The target is a protein from the Bacteroidota/Chlorobiota group that contains a peptidase S24/S26A/S26B/S26C domain, and the sequence used may cover only one domain.

Target: MSKGKYISNVSEIIQIDEELEVPIYSTSFTAGQGVNVMDGIEKETIPKLKDIKPNGTYLIRISGDSMEPKLTLGDIVIVDTTITNFKSGDVVAVCLNGDYIVKIYDPGSLCLYLSSFNQDYEPIRVYEEDECIILGKATKYIRDI

Starting minibinder, 63 residues: MTLDEAIKIVKEKYRKMYPPEFKEIGEDQLDYFERVVRETGEPPNNKQVNLKEARLLKRLRRQ

Backbone model:
Amino acid sequence: MSKGKYISNVSEIIQIDEELEVPIYSTSFTAGQGVNVMDGIEKETIPKLKDIKPNGTYLIRISGDSMEPKLTLGDIVIVDTTITNFKSGDVVAVCLNGDYIVKIYDPGSLCLYLSSFNQDYEPIRVYEEDECIILGKATKYIRDI
Amino acid sequence: MTLDEAIKIVKEKYRKMYPPEFKEIGEDQLDYFERVVRETGEPPNNKQVNLKEARLLKRLRRQ
């Protein structure tokens, strides 16, 4: 048997000199009825990466499993609210009829769908009478090991 | 109706959809909405934009 030999799995060491304080909110999904996220002007500190905008960034903590396996319970999602144009497949933070949700922007020919990575969840069809605001694009997530 | 009046109506409709904790973000996004409509005639797609409203804004901008 060959002797043990270690191959490095580190391609780069990045030093973070600055941090940002940004608002953090929690989400919940309530089928069929709006429930506002708890009011809170909590802030969380994140590294200042070059593509995170100090103004217009907020964080969402994932509270369900509809975006599994991509996003899991407790993930912190970084949302860029300066992005207001979306394409199919973008992960978006949405306020739909008073509910804060994170879903996949999935435009259809006749209406918008908000779909999930978890295939156990049916896409949400957004009707004209719905109050739907896409607050921004989820660009990154942070997960504890 | 004028473009200014139509923009005000559409902005007020969307303003009511933002939760209170997103009021400042909402105002920034509504300012951007107005700017893009005036410059290009094509509203951003971060709202469930009514197709009739989008066509109206585009038509009024061309006048």

The site combines largely hydrophobic strand residues of the target (Tyr25, Tyr58, Cys95, Tyr100 and Ile133 to Leu135) with a loop region (Thr81 and Thr84 to Phe86). The binder meets it with two helices and the loop following each. All structures and binding effects described here are computed, not measured. Each round alters the parent, the best design so far.

In round 1, the binder bearing P19L+E21D is predicted to engage the target far less tightly than the parent. In the parent's first loop, Pro19 rests against target Cys95 and Tyr100, while Glu21 touches Tyr25 and hydrogen-bonds to Tyr100. Leucine may loosen the loop and aspartate may fall short, but the variant's placement is unreliable and neither change is isolated.

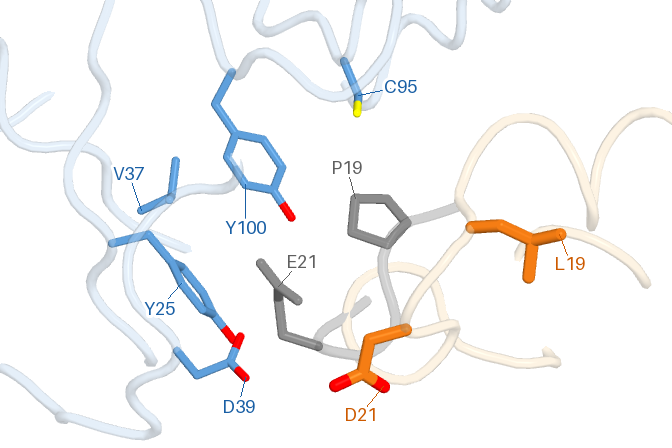
P19L+E21D is overlaid on the parent's pose near target Tyr25, Cys95 and Tyr100, with old side chains gray, new ones orange and target residues blue. These views use one predicted model apiece and draw its polar contacts as dashes; only those that persist from model to model count as bonds in the text.

In round 2, Y14M+F22W seems to disfavor complex formation in the model. Binder Tyr14, in helix 1, contacts target Ile133, and Phe22, in the first loop, nestles among target Tyr25, Tyr58, Tyr100 and Leu135. Tryptophan could crowd this pocket, although the new binding mode is uncertain.

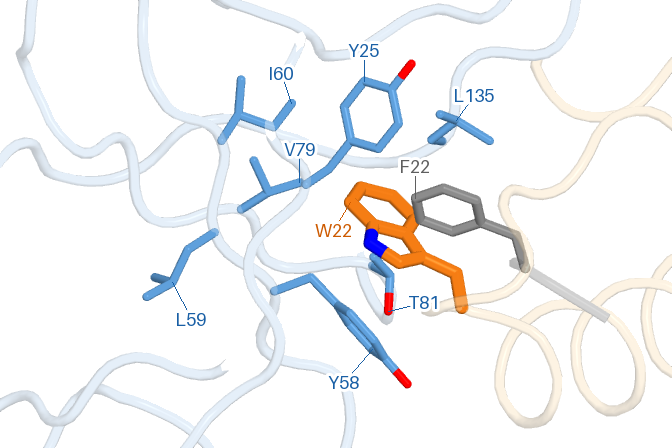
F22W is shown with target Tyr25, Tyr58 and Leu135.

In round 3, Y18E sharply lowers predicted binding. Tyr18, in the binder's first loop, covers target Ile133 and Leu135. The variant does not dock convincingly, and a carboxylate is presumably a poor partner for these aliphatic side chains.

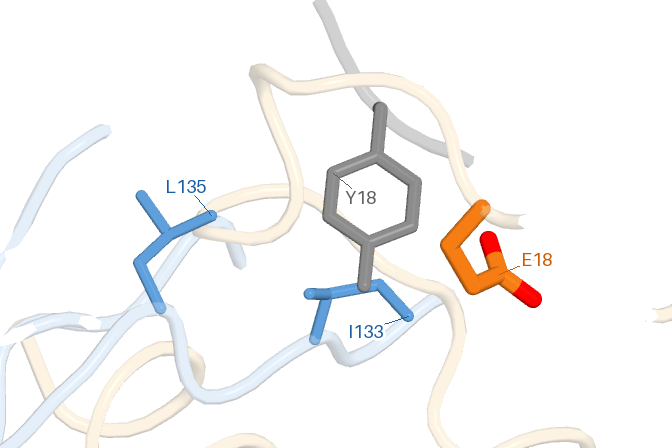
Y18E is overlaid on the parent's pose beside target Ile133 and Leu135.

In round 4, P19K pushes computed binding steeply downward. A flexible, charged residue replaces the compact ring lying against target Cys95 and Tyr100. No dependable complex emerges, but together with round 1 this suggests that proline supplies both fit and loop rigidity.

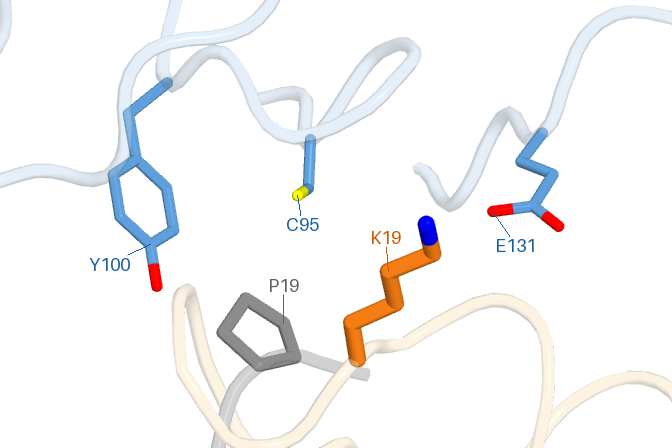
P19K is overlaid on the parent's pose near target Cys95, Tyr100 and Glu131.

In round 5, Y18G appears strongly unfavorable to predicted binding. Glycine leaves no side chain to cover target Ile133 and Leu135, and the binder's position is again unresolved. Since no charge is introduced, losing tyrosine seems costly in itself.

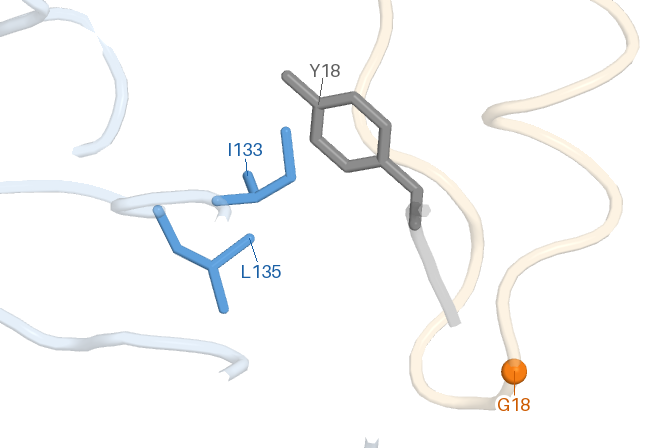
Y18G is overlaid on the parent's pose beside target Ile133 and Leu135.

In round 6, the modelled interface after K47L+V49L is plausibly much more stable, and this variant becomes the parent. Both changes lie in the binder's second loop. Lys47 only grazes target Ile133, Leu47 grazes Cys132 and Ile133, and position 49 has no persistent target contact before or after. Binder Gln48 newly leans on target Ile134. The leucines may settle the loop, but these modest differences do not fully explain the gain or show which change matters.

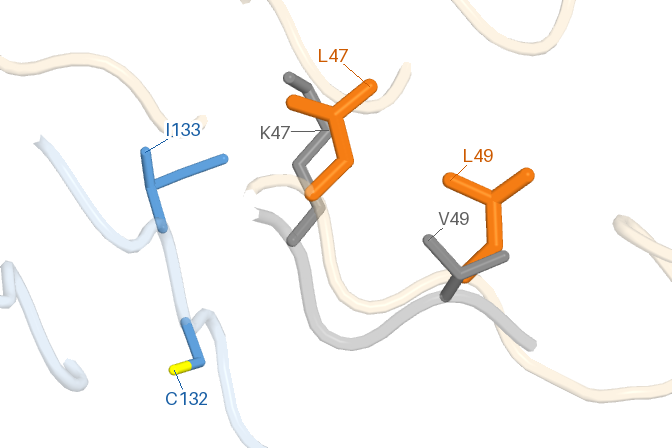
K47L+V49L is shown with target Cys132 and Ile133.

In round 7, the binder bearing Y18F+F22L is expected to engage the target far less tightly than the parent. Phe18 keeps target Ile133 but loses Leu135, while Leu22 keeps Tyr25 and Tyr100 but loses Tyr58 and Leu135. Binder Ile25 picks up target Tyr25, Tyr58 and Leu135, yet Pro19 and Glu21 lose their contact and hydrogen bond, respectively, with Tyr100. The smaller pair apparently rearranges the packing without replacing what is lost.

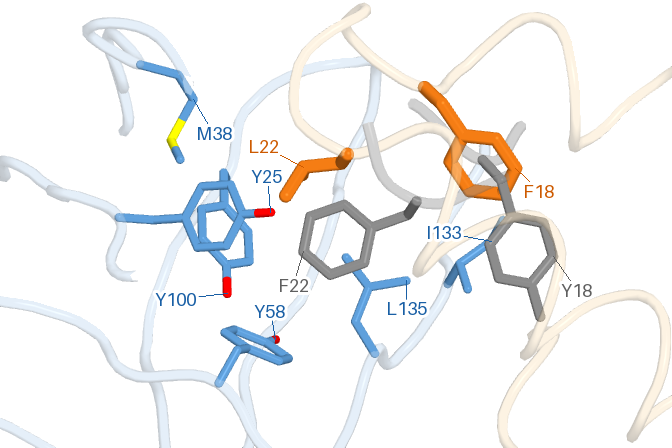
Y18F+F22L is shown with target Tyr25, Tyr58, Tyr100, Ile133 and Leu135.

In round 8, E21D+F22H is predicted to strongly disfavor complex formation. In this parent, Glu21 touches target Tyr25 and Ile41 and still hydrogen-bonds to Tyr100. Shortening it while putting a polar ring in the Phe22 pocket could disrupt both anchors, though the new contacts cannot be assigned.

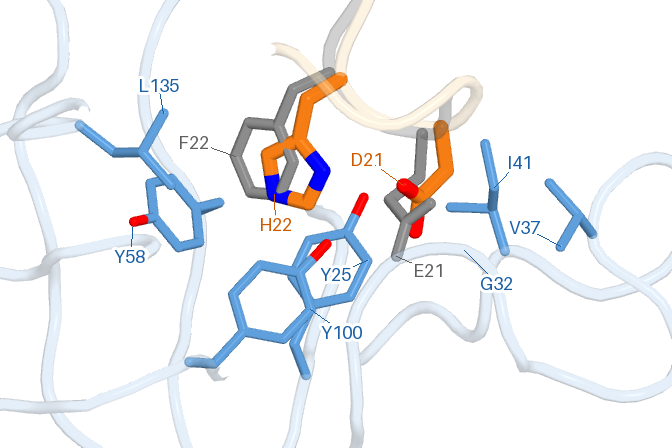
E21D+F22H is overlaid on the parent's pose near target Tyr25, Ile41, Tyr58 and Tyr100.

In round 9, Y18F+F22W greatly lowers computed binding. Both residues stay aromatic, yet no trustworthy arrangement replaces their packing around target Leu135. Aromatic character alone appears insufficient, whether because of the missing hydroxyl, the larger ring or both.

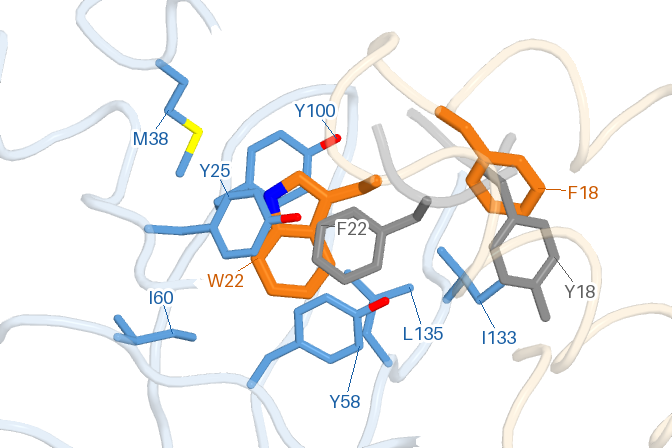
Y18F+F22W is shown with target Tyr25, Tyr58, Tyr100, Ile133 and Leu135.

In round 10, N46D pushes predicted binding downward. This second-loop residue keeps its main-chain hydrogen bonds to target Thr84 and Ile134 and its packing against Thr84 and Phe86. However, both it and binder Gln48 stop packing against Ile134. A negative charge probably suits this partly nonpolar spot less well than an amide.

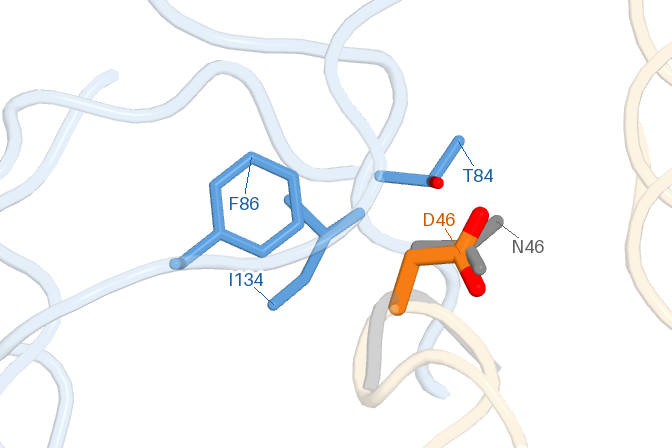
N46D is shown with target Thr84, Phe86 and Ile134.

In round 11, L47P seems unfavorable to modelled binding. The light contact with target Cys132 and Ile133 disappears. Binder Asn46 and Gln48 gain hydrogen bonds to target Ile134 and Tyr105, respectively, but Pro44 leaves target Thr84, and Asn45 and Asn46 lose their main-chain bonds to it. Proline's constrained backbone likely reshapes the loop.

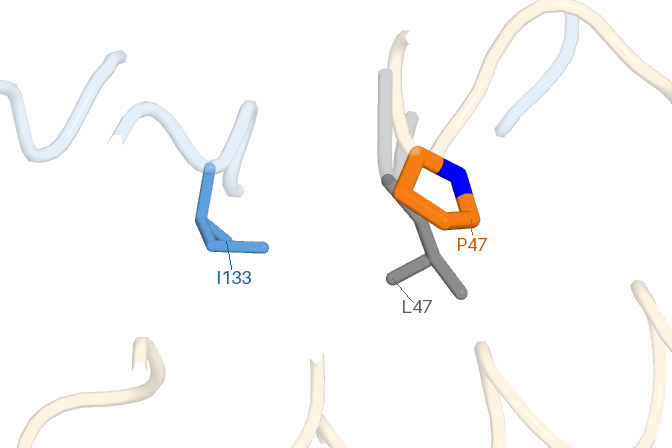
L47P is shown with target Ile133.

In round 12, the predicted interface after Y14E is plausibly much less stable. An acid replaces the ring next to target Ile133, and the docking becomes indeterminate. So large an effect may also reflect a role for Tyr14 in the binder's own packing.

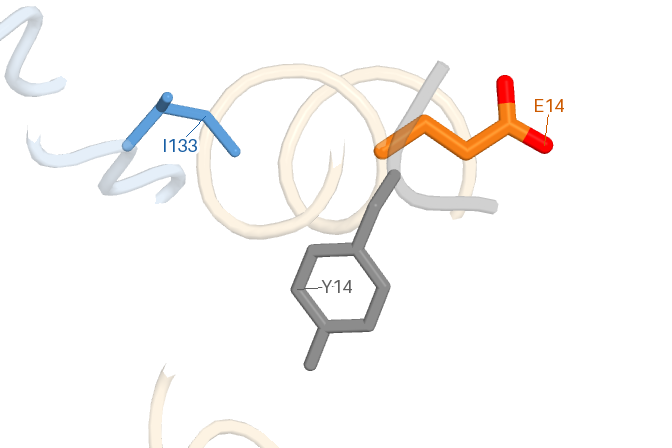
Y14E is overlaid on the parent's pose beside target Ile133.

In round 13, the binder bearing Q29M is computed to engage the target less tightly than the parent. Gln29, in helix 2, touches target Thr84 and hydrogen-bonds to the backbone of Thr81. Methionine retains the Thr84 contact but cannot donate that bond, a likely cause of the decline. Binder Asn46 also loses its packing against target Ile134.

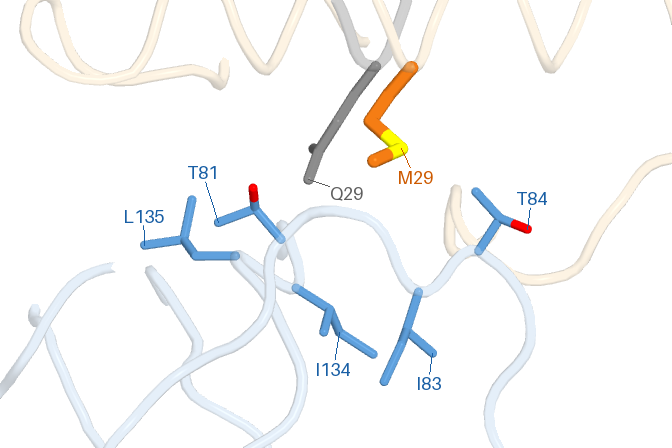
Q29M is shown with target Thr81, Thr84 and Leu135.

In round 14, Q29H seems to favor complex formation in the model and is carried forward. Histidine preserves the bond to target Thr81 and the contact with Thr84, and adds packing against Leu135. Binder Tyr32 also reaches target Thr84, although Pro44 leaves it and Asn45 loses main-chain bonds to Thr84 and Asn85. Comparison with methionine suggests that this position benefits from a hydrogen-bond donor, with the ring adding useful surface.

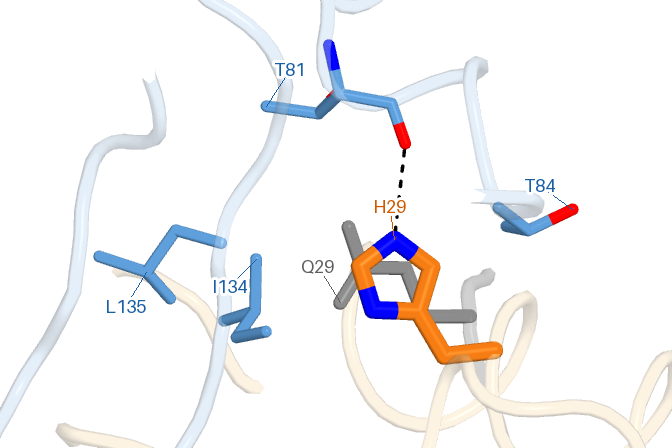
Q29H is shown with target Thr81, Thr84 and Leu135.

In round 15, Y18L+Q48M sharply lowers expected binding. The parent's Tyr18 spans target Ile133 and Leu135, and its Gln48 lies against Leu112 and Ile134. Both replacements are hydrophobic, but the variant finds no well-defined position. Earlier results implicate the loss of Tyr18, although Q48M may contribute.

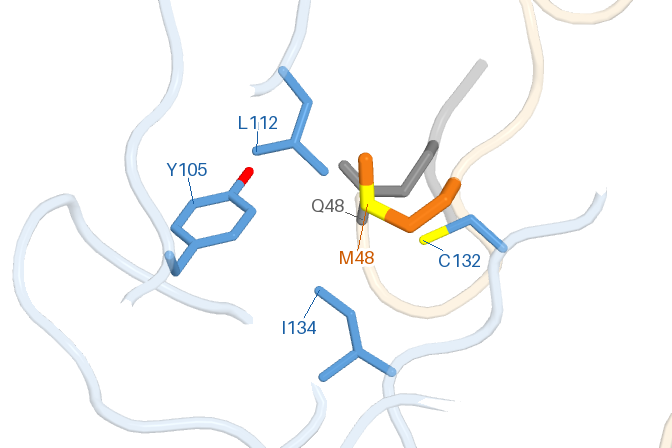
Q48M is shown with target Tyr105, Leu112 and Ile134.

In round 16, Y32E+N45I pushes modelled binding far downward. Glu32, in helix 2, trades packing on target Thr84 for a hydrogen bond to it. Ile45 contacts target Asn85, Phe86 and Tyr105 and restores main-chain bonds to Thr84 and Asn85, but lacks the bonds Asn45 makes to Tyr105 and the Phe86 backbone. Binder Asn46 and Leu49 gain contacts, while His29 loses target Thr84 and Gln48 loses Leu112 and Ile134. The losses apparently outweigh the gains, and neither change can be singled out.

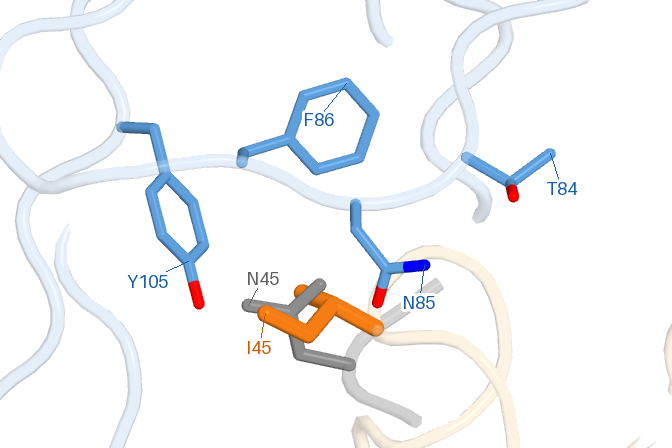
N45I is shown with target Thr84, Asn85, Phe86 and Tyr105.

The best design overall is that of round 14, Q29H+K47L+V49L. It has a confidently modelled interface and is predicted to bind much better than the starting design.

Final sequence: MTLDEAIKIVKEKYRKMYPPEFKEIGEDHLDYFERVVRETGEPPNNLQLNLKEARLLKRLRRQ

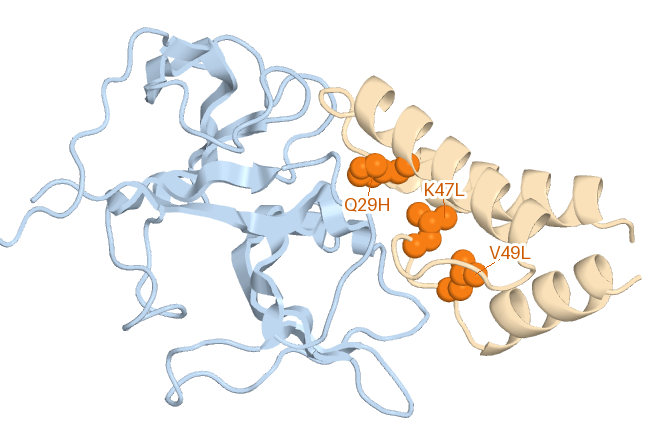
The final complex is shown with the target in pale blue, the binder in pale orange and the changed side chains as orange spheres.

Against this target, the predictions favor a closely fitted first loop: binder Tyr18 over target Ile133 and Leu135, Pro19 against Cys95 and Tyr100, Glu21 bonded to Tyr100, and Phe22 among Tyr25, Tyr58, Tyr100 and Leu135. The evidence for Glu21 and Phe22 comes only from paired changes. Position 29 does best with histidine, which both bonds to the target's Thr81 backbone and packs on Leu135. In the second loop, the favored combination is neutral amides at 45, 46 and 48, facing the target's Thr84, Phe86, Tyr105 and Ile134, with leucines at 47 and 49. The predictions argue against acids at binder positions 14, 18 and 46, losing the ring at 18 or 19, resizing Phe22, removing the donor at 29, and placing proline at 47.